# Editing a minibinder against a Phytophthora PH domain-containing protein

The target is a PH domain-containing protein from Phytophthora.

Target sequence: MQTVVDGYLERRGRHLKSWRRRYFIFEDGMLLYKKNDNPAARVLHEDRVFDVLYWAGRPHGLCLKLRGDRVVYLTARSEEDAARWHDAIESYLVEQRCVEDLRRALCRGRLPSIRECSE

Starting minibinder: NSEESKEKLEKLLELLEKAKKYAEKIIEEASKEKKDELVDDLEDLIEDVEDEVKKVPDLENPIVKELKKEVNKGIKRFEKFLKEYKKKKKKQ

Here is the predicted structure of the unmutated complex.
């Protein structure tokens, strides 16, 4: 099982640009959110994450690239929390790129350069 | 105050008309990728409307009460559309 990170973040709406507090879960490359942390709460949205960046437009800001050209803007409650989210997602993405590079090398019959992916 | 509440509710009704256009485009679109983008936009738009209508105070003004009722009806209609669309897509 992959790294899991969850918690409350504020998300910027695309139409009114207002900020909404949602409970986010990142697991296995998927970001999903609910209105609150109740286990029975309905998942409002989910999508795959392809990149994570710090965003200077707001304090503790994050910018996630989703499928296609879509971007979601988030703010965390502290710089430590922003780092927790950033580092967890980035670590997952780096690991997945290394796995994918290995798969492509094996499919072409080349010897894989596994050491180059481990750092 | 009543005038600010009325103006905000009228703006939310305009956004619900935009939501209607998204729903029509979703039905007509053949591309799964573009449908997913339109569904995401509609979901985000309805979330905006829902969060904003909750900020409008419950005033005794009958026009404001009727407008708020209309906005809430629109929200429920589009939430039902999204739920039914996602259910149908899974079964195909």
């Amino acid at each position: 099982m992959q790294t899991v990170v969850d918690g409350y973040l504020e998300r910027r709406g695309r139409h009114l640009k207002s900020w909404r507090r949602r409970y986010f879960i990142f697991e296995d490359g998927m970001l999903l959110y609910k209105k609150n942390d109740n286990p029975a709460a309905r998942v409002l949205h989910e999508d795959r994450v392809f990149d994570v960046l710090y965003w200077a437009g707001r304090p503790h800001g994050l910018c996630l690239k989703l499928r296609g050209d879509r971007v979601v803007y988030l703010t965390a409650r502290s710089e430590e929390d922003a780092a927790r989210w950033h580092d967890a997602i980035e670590s997952y993405l780096v690991e997945q790129r290394c796995v994918e590079d290995l798969r492509r090398a094996l499919c072409r019959g080349r010897l894989p350069s596994i050491r180059e992916c481990s750092e | 105050n009543s005038e600010e509440s009325k103006e905000k509710l009228e703006k939310l009704l305009e956004l619900l008309e935009k939501a209607k256009k998204y729903a029509e485009k979703i039905i007509e679109e053949a591309s799964k990728e573009k449908k997913d983008e339109l569904v995401d936009d509609l979901e985000d738009l309805i979330e905006d409307v829902e969060d904003e209508v909750k900020k409008v105070p419950d005033l005794e003004n009958p026009i404001v009460k009727e407008l708020k009722k209309e906005v809430n009806k629109g929200i429920k209609r589009f939430e039902k559309f999204l739920k039914e669309y996602k259910k149908k897509k899974k079964k195909q």

Every structure and outcome here comes from a model's prediction, not from an experiment.

1. What do D40Y and L45Q do to target engagement? Probably weaken it, according to the prediction. Both sit on the binder's second helix, where Asp40 forms a salt bridge with the target's Arg70 and Leu45 rests against the target's His15. One edit swaps a charge for a bulky ring and the other makes a hydrophobic contact polar. The mutant has no reliable pose, and either could be responsible. The starting design remains the baseline.

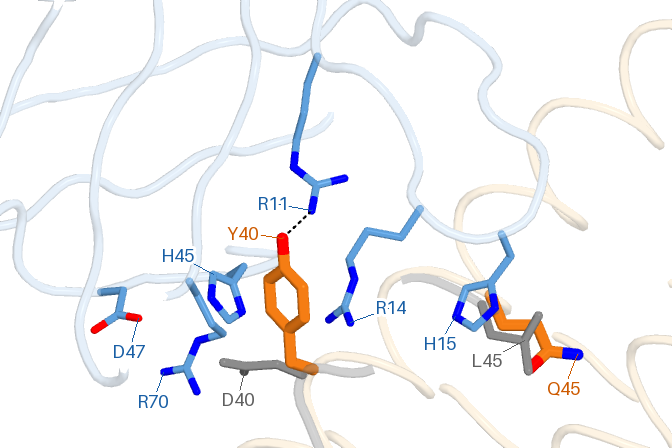
D40Y and L45Q near the target's Arg14, His15, His45 and Arg70, with old side chains in gray, new ones in orange and target residues in blue. Dashes in these pictures mark polar contacts in a single prediction; some don't hold up in repeat predictions, and the text doesn't count them.

2. Is the mutant with D41N and E43Y going to bind worse? Yes, it is predicted to. In the baseline, Asp41 pairs with the target's Arg14 and makes a backbone hydrogen bond with His15, while Glu43 hydrogen-bonds to the target's His45. The edits remove two negative charges facing an arginine-rich surface, which may explain why no convincing complex emerges. Neither is kept.

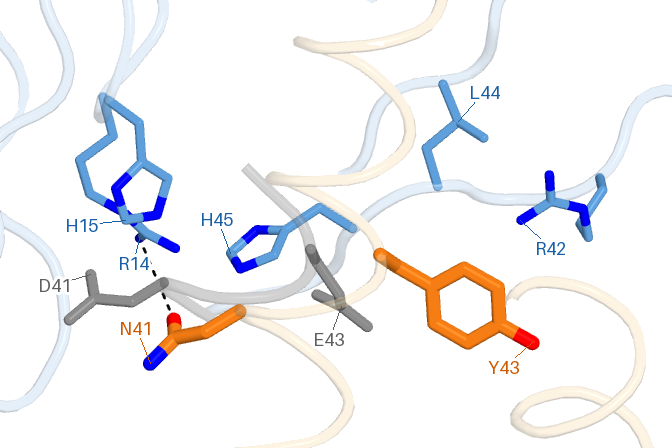
D41N and E43Y with the target's Arg14, His15, Leu44 and His45.

3. How does the mutant with E43A and D48E compare with the baseline? Its predicted binding is about the same. Ala43 gives up the hydrogen bond to the target's His45. Glu48 still hydrogen-bonds to the backbone of the target's His15 and Leu16, and adds packing against His15, but loses the salt bridge to Arg20. Glu43 looks dispensable, at least in this pairing. The baseline stays.

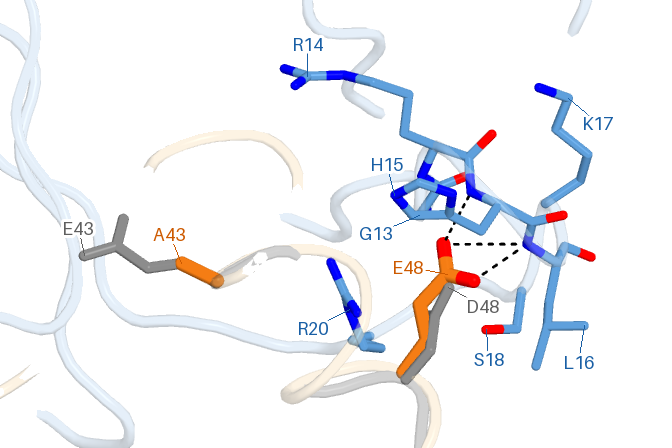
D48E and E43A, with the target's Gly13, His15, Leu16 and Arg20.

4. How do D41Q and E43Y alter recognition of the target? Predicted recognition worsens, and the pose becomes uncertain. Glutamine reaches farther than the asparagine of mutant 2, but it too lacks the charge to pair with the target's Arg14. Both mutants also carry Tyr43, so the cost cannot yet be assigned to position 41.

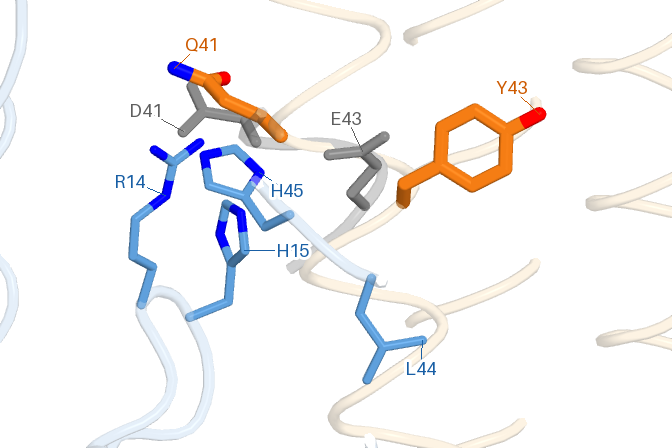
D41Q and E43Y beside the target's Arg14, His15, Leu44 and His45.

5. After D41K and E50V, does binding go down? Yes, in the model it does. Lys41 would put a positive charge where the target's Arg14 had an acidic partner, and Val50 cannot make Glu50's salt bridge to the target's Lys35. With no dependable pose to inspect, lost charge pairing is only an inference. Both edits are dropped.

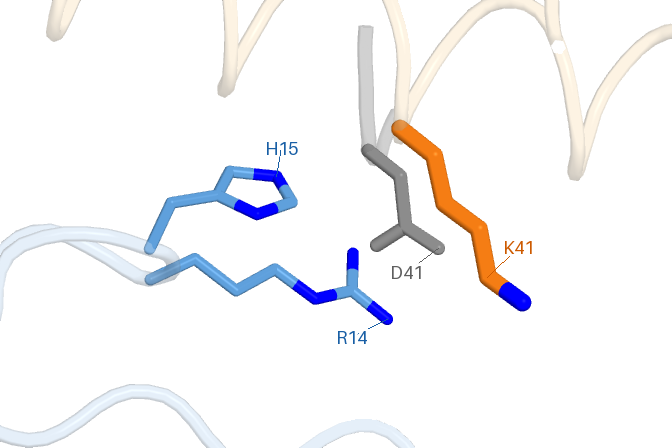
D41K with the target's Arg14 and His15.

6. Is the D41L mutant expected to keep, gain or lose binding? It is likely to lose binding, and the model cannot place it with confidence. This time the edit stands alone, so Asp41 itself matters. Asparagine, glutamine, lysine and leucine all lack its negative charge, which suggests that the salt bridge to the target's Arg14 anchors the helix.

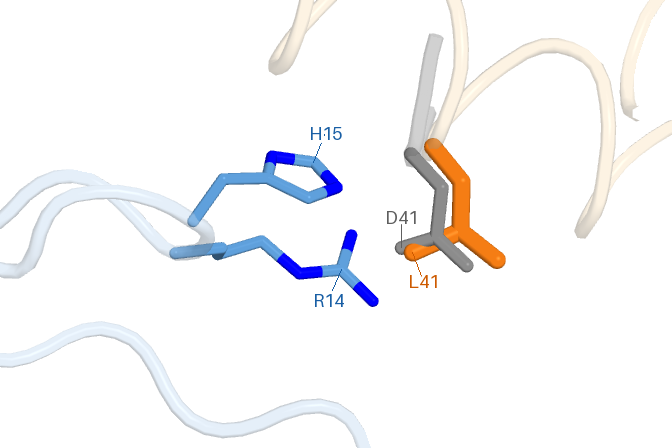
D41L beside the target's Arg14 and His15.

7. What follows for target engagement from D44S and L45F? Probably weaker engagement, with no clear predicted pose. The binder's Asp44 is a hub, forming salt bridges with the target's Arg11 and Arg20 and hydrogen-bonding to the backbone of Arg14. Serine is too short and uncharged to take over all of that. Phe45 might also crowd the target's His15, and the two effects cannot be separated.

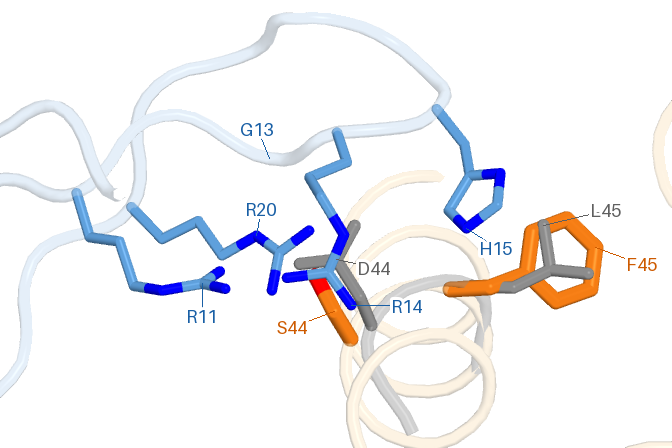
D44S and L45F laid onto the baseline's pose, with the target's Arg11, Arg14, His15 and Arg20.

8. Will the E37L mutant bind the target worse? No, it is predicted to bind better. Glu37, early in the second helix, has no stable contact with the target. Leu37 nestles against the target's Arg67, Gly68 and Arg70, and makes a backbone hydrogen bond with Arg70. Arginine has a hydrocarbon stem below its charged tip, which plausibly gives leucine a good surface to lie on. E37L joins the baseline.

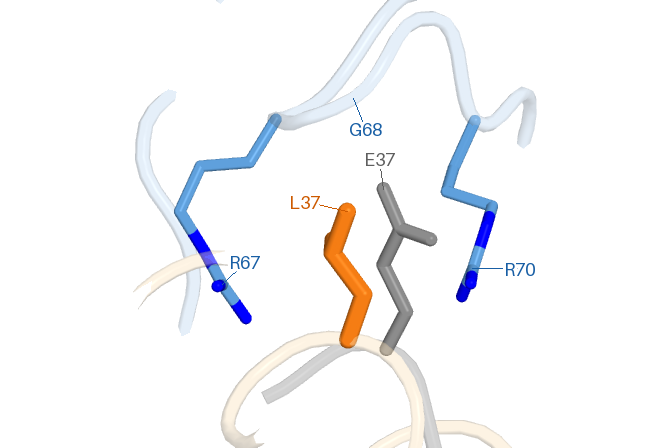
E37L with the target's Arg67, Gly68 and Arg70.

9. How does the L45M mutant bind compared with the baseline? About equally, the model predicts. Methionine lies against the target's His15 as leucine does, so either hydrophobic side chain seems to serve. Elsewhere, the binder's Glu52 gains a hydrogen bond to the target's Ser18, and the binder's Tyr22 loses touch with His15. Leu45 stays.

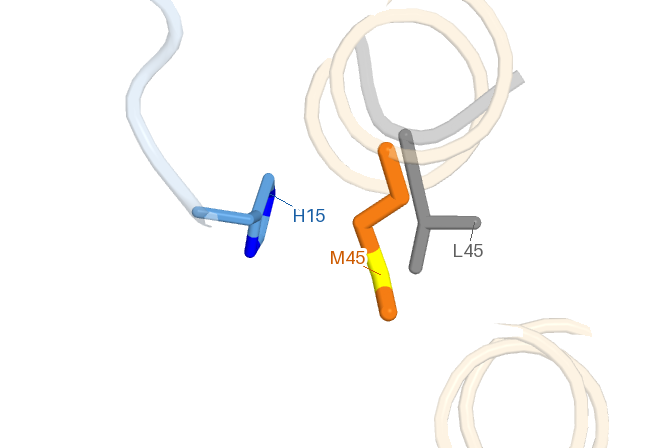
L45M next to the target's His15.

10. How do K18Q, D40Y and D48K change recognition? Predicted recognition worsens sharply, leaving no trustworthy pose. Lys18, on the first helix, only grazes the target's His15, but Asp40 now pairs with the target's Arg67. Asp48 pairs with the target's Arg20 and accepts hydrogen bonds from the backbone of His15 and Leu16, which a lysine side chain cannot do. That charge reversal is a natural suspect, though Tyr40 also appears in the weaker mutant 1.

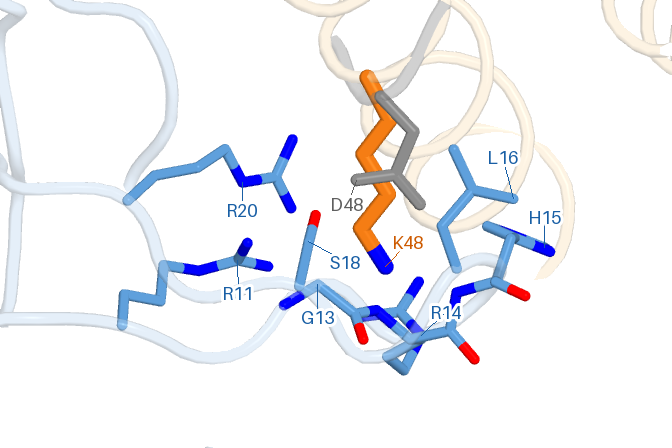
D48K laid onto the baseline's pose, with the target's Gly13, His15, Leu16, Ser18 and Arg20.

11. Does binding drop after E52Q and K54Q? No, predicted binding goes up instead. Gln52 keeps Glu52's contact with the target's Leu16. Lys54 sits near the target's Lys35, like charge against like, whereas Gln54 makes no lasting contact. The binder's Asp48 also gains a hydrogen bond to the target's Ser18. Relief of repulsion is a reasonable explanation, but neither edit is tested alone. Both are carried forward.

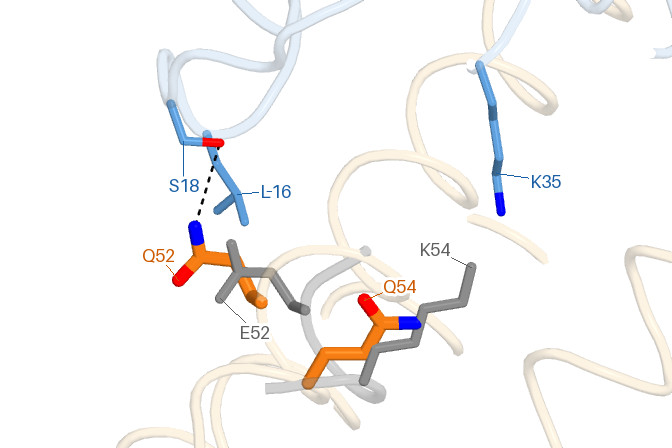
E52Q and K54Q with the target's Leu16, Ser18 and Lys35.

12. Should the mutant with D36K and E47D keep, gain or lose binding? It is expected to lose a great deal, and its pose is unresolved. The binder's Glu47 forms salt bridges with the target's Arg20 and Arg22, and both packs against and hydrogen-bonds to Tyr33. Aspartate keeps the charge but is one carbon shorter, perhaps too short. Meanwhile, Lys36 brings a positive charge where Asp36 brushes the target's Arg67. Either could hurt, and neither is kept.

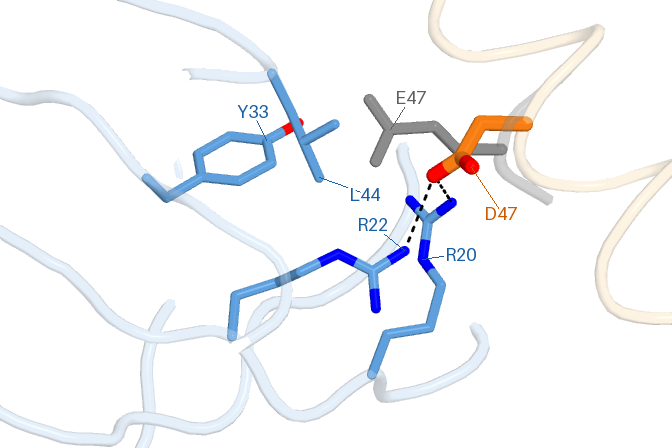
E47D with the target's Arg20, Arg22, Tyr33 and Leu44.

13. What do L15F, D44E and D48E mean for target engagement? Probably stronger engagement, by the model's estimate. Phe15, on the first helix, keeps the contact with the target's Leu16. Glu44 adds a salt bridge to the target's Arg14 while holding Arg11 and Arg20. Glu48 lets go of Ser18 and Arg20 but hydrogen-bonds along the target's backbone from Arg14 to Leu16. Longer acids may fit this loop better, although D48E brings no net gain in mutant 3 and the credit cannot be divided. All three enter the baseline, even though the binder's Glu50 loses its salt bridge to the target's Lys35.

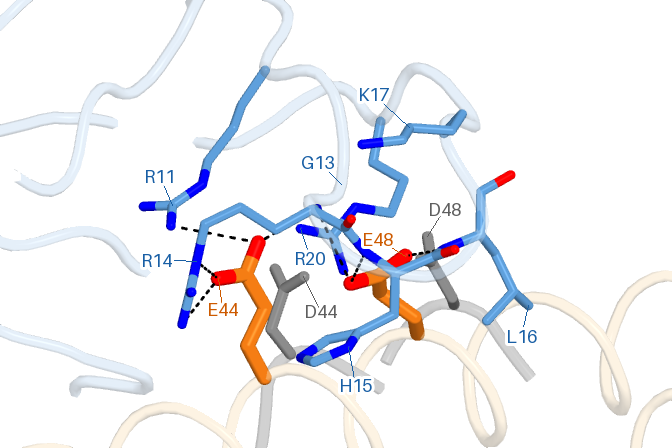
D48E and D44E with the target's Arg11, Arg14, His15, Leu16 and Arg20.

14. Is the mutant with D40S and Q52D going to bind worse? No, better, according to the prediction. Asp40 pairs with the target's Arg67 but also sits close to the target's Asp47. Ser40 gives up both the attraction and the repulsion, and hydrogen-bonds to the target's His45. Asp52 keeps Gln52's contacts with the target's Leu16 and Ser18 and adds a salt bridge to Arg20. Together the edits seem to put negative charge where it is more welcome, and both are kept.

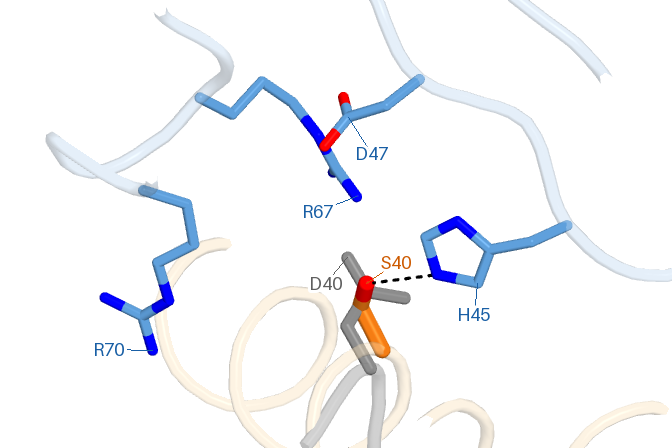
D40S among the target's His45, Asp47, Arg67 and Arg70.

15. How does the S40W mutant measure up against the baseline? It is predicted to bind much more weakly. Trp40 still hydrogen-bonds to the target's His45 and even adds packing against His45 and Arg70, so its own contacts do not explain the drop. Elsewhere, the binder's Tyr22 and Asp41 lose contacts with the target's His15, and Leu37 leaves Gly68. The large ring may nudge the binder out of place, which would also fit both Tyr40 mutants. Ser40 stays.

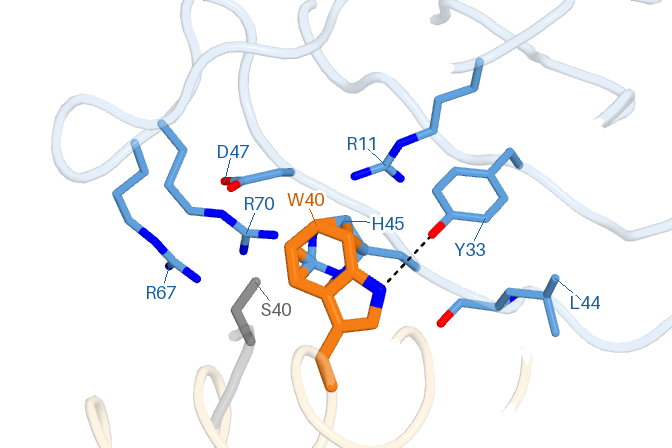
S40W with the target's Tyr33, His45, Asp47, Arg67 and Arg70.

16. How do V49L and K55D affect recognition? Predicted recognition improves. Leu49 offers the target's Leu16 a larger hydrophobic partner than valine does, and the binder's Leu12 now reaches Leu16 too. Lys55 hardly contacts the target's Trp19, whereas Asp55 forms a salt bridge with the target's Arg20, which the binder's Asp51 stops pairing with. Better burial and better charge matching could each contribute. Both edits join the baseline.

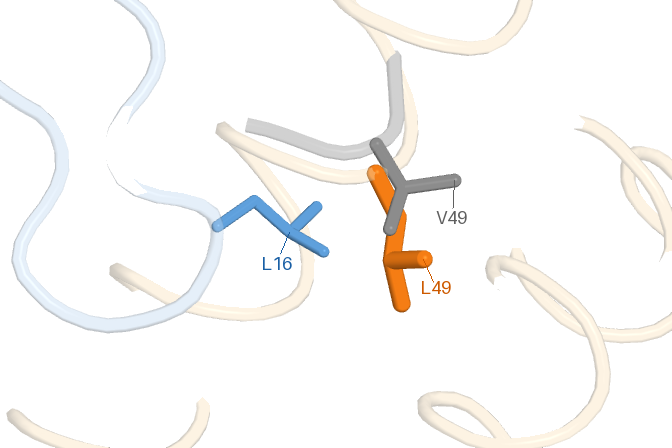
V49L beside the target's Leu16.

17. After D41Q and E47K, does binding go down? Yes, predicted binding falls steeply, and the model finds no secure pose. Asp41 now pairs with both Arg14 and Arg70 on the target, and glutamine removes that charge. Lys47 would face the target's Arg22 with a like charge in place of Glu47's salt bridge. The result fits the earlier losses involving these positions, though it isolates neither edit.

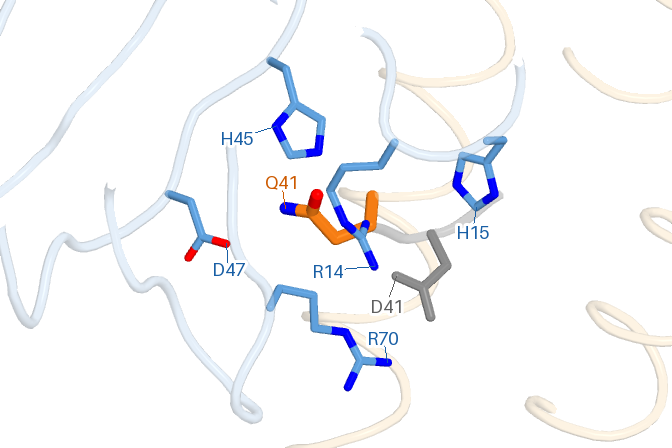
D41Q laid onto the baseline's pose, with the target's Arg14, His15, His45 and Arg70.

The best design overall is mutant 16, which carries L15F, E37L, D40S, D44E, D48E, V49L, E52D, K54Q and K55D. It is predicted to bind far better than the start, and its interface is modelled with confidence.

Final minibinder: NSEESKEKLEKLLEFLEKAKKYAEKIIEEASKEKKDLLVSDLEELIEELEDDVQDVPDLENPIVKELKKEVNKGIKRFEKFLKEYKKKKKKQ

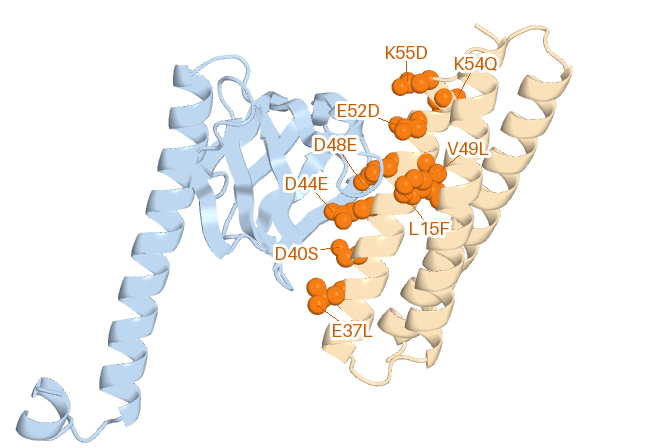
The whole final complex, with the target in pale blue, the binder in pale orange and side chains that differ from the start as orange spheres.

What does this target want from a binder? The predictions favor a helix with acids placed to meet its arginines. Asp41, paired with the target's Arg14 and Arg70, has the clearest support. The binder's Glu44 serves Arg11 and Arg14, Glu47 serves Arg22 and Tyr33, and Glu48 holds the backbone from Arg14 to Leu16. Farther along, Asp51 meets the target's Arg22 and Lys35, while Asp52 and Asp55 meet Arg20.

The predictions also favor hydrophobic cover for the target's His15 and Leu16, supplied by the binder's Leu12, Phe15, Tyr22, Leu45 and Leu49, with methionine acceptable at 45. Leucine at binder position 37 suits the target's Arg67 and Gly68. Position 40 does best with a small polar side chain facing the target's His45, and a neutral one at 54 avoids repelling Lys35.

The firmest things to avoid are losing the acid at 41 and placing a large aromatic ring at 40. On the evidence of combined edits only, the predictions also disfavor lysine at 41, 47 or 48, serine at 44 and a shortened acid at 47.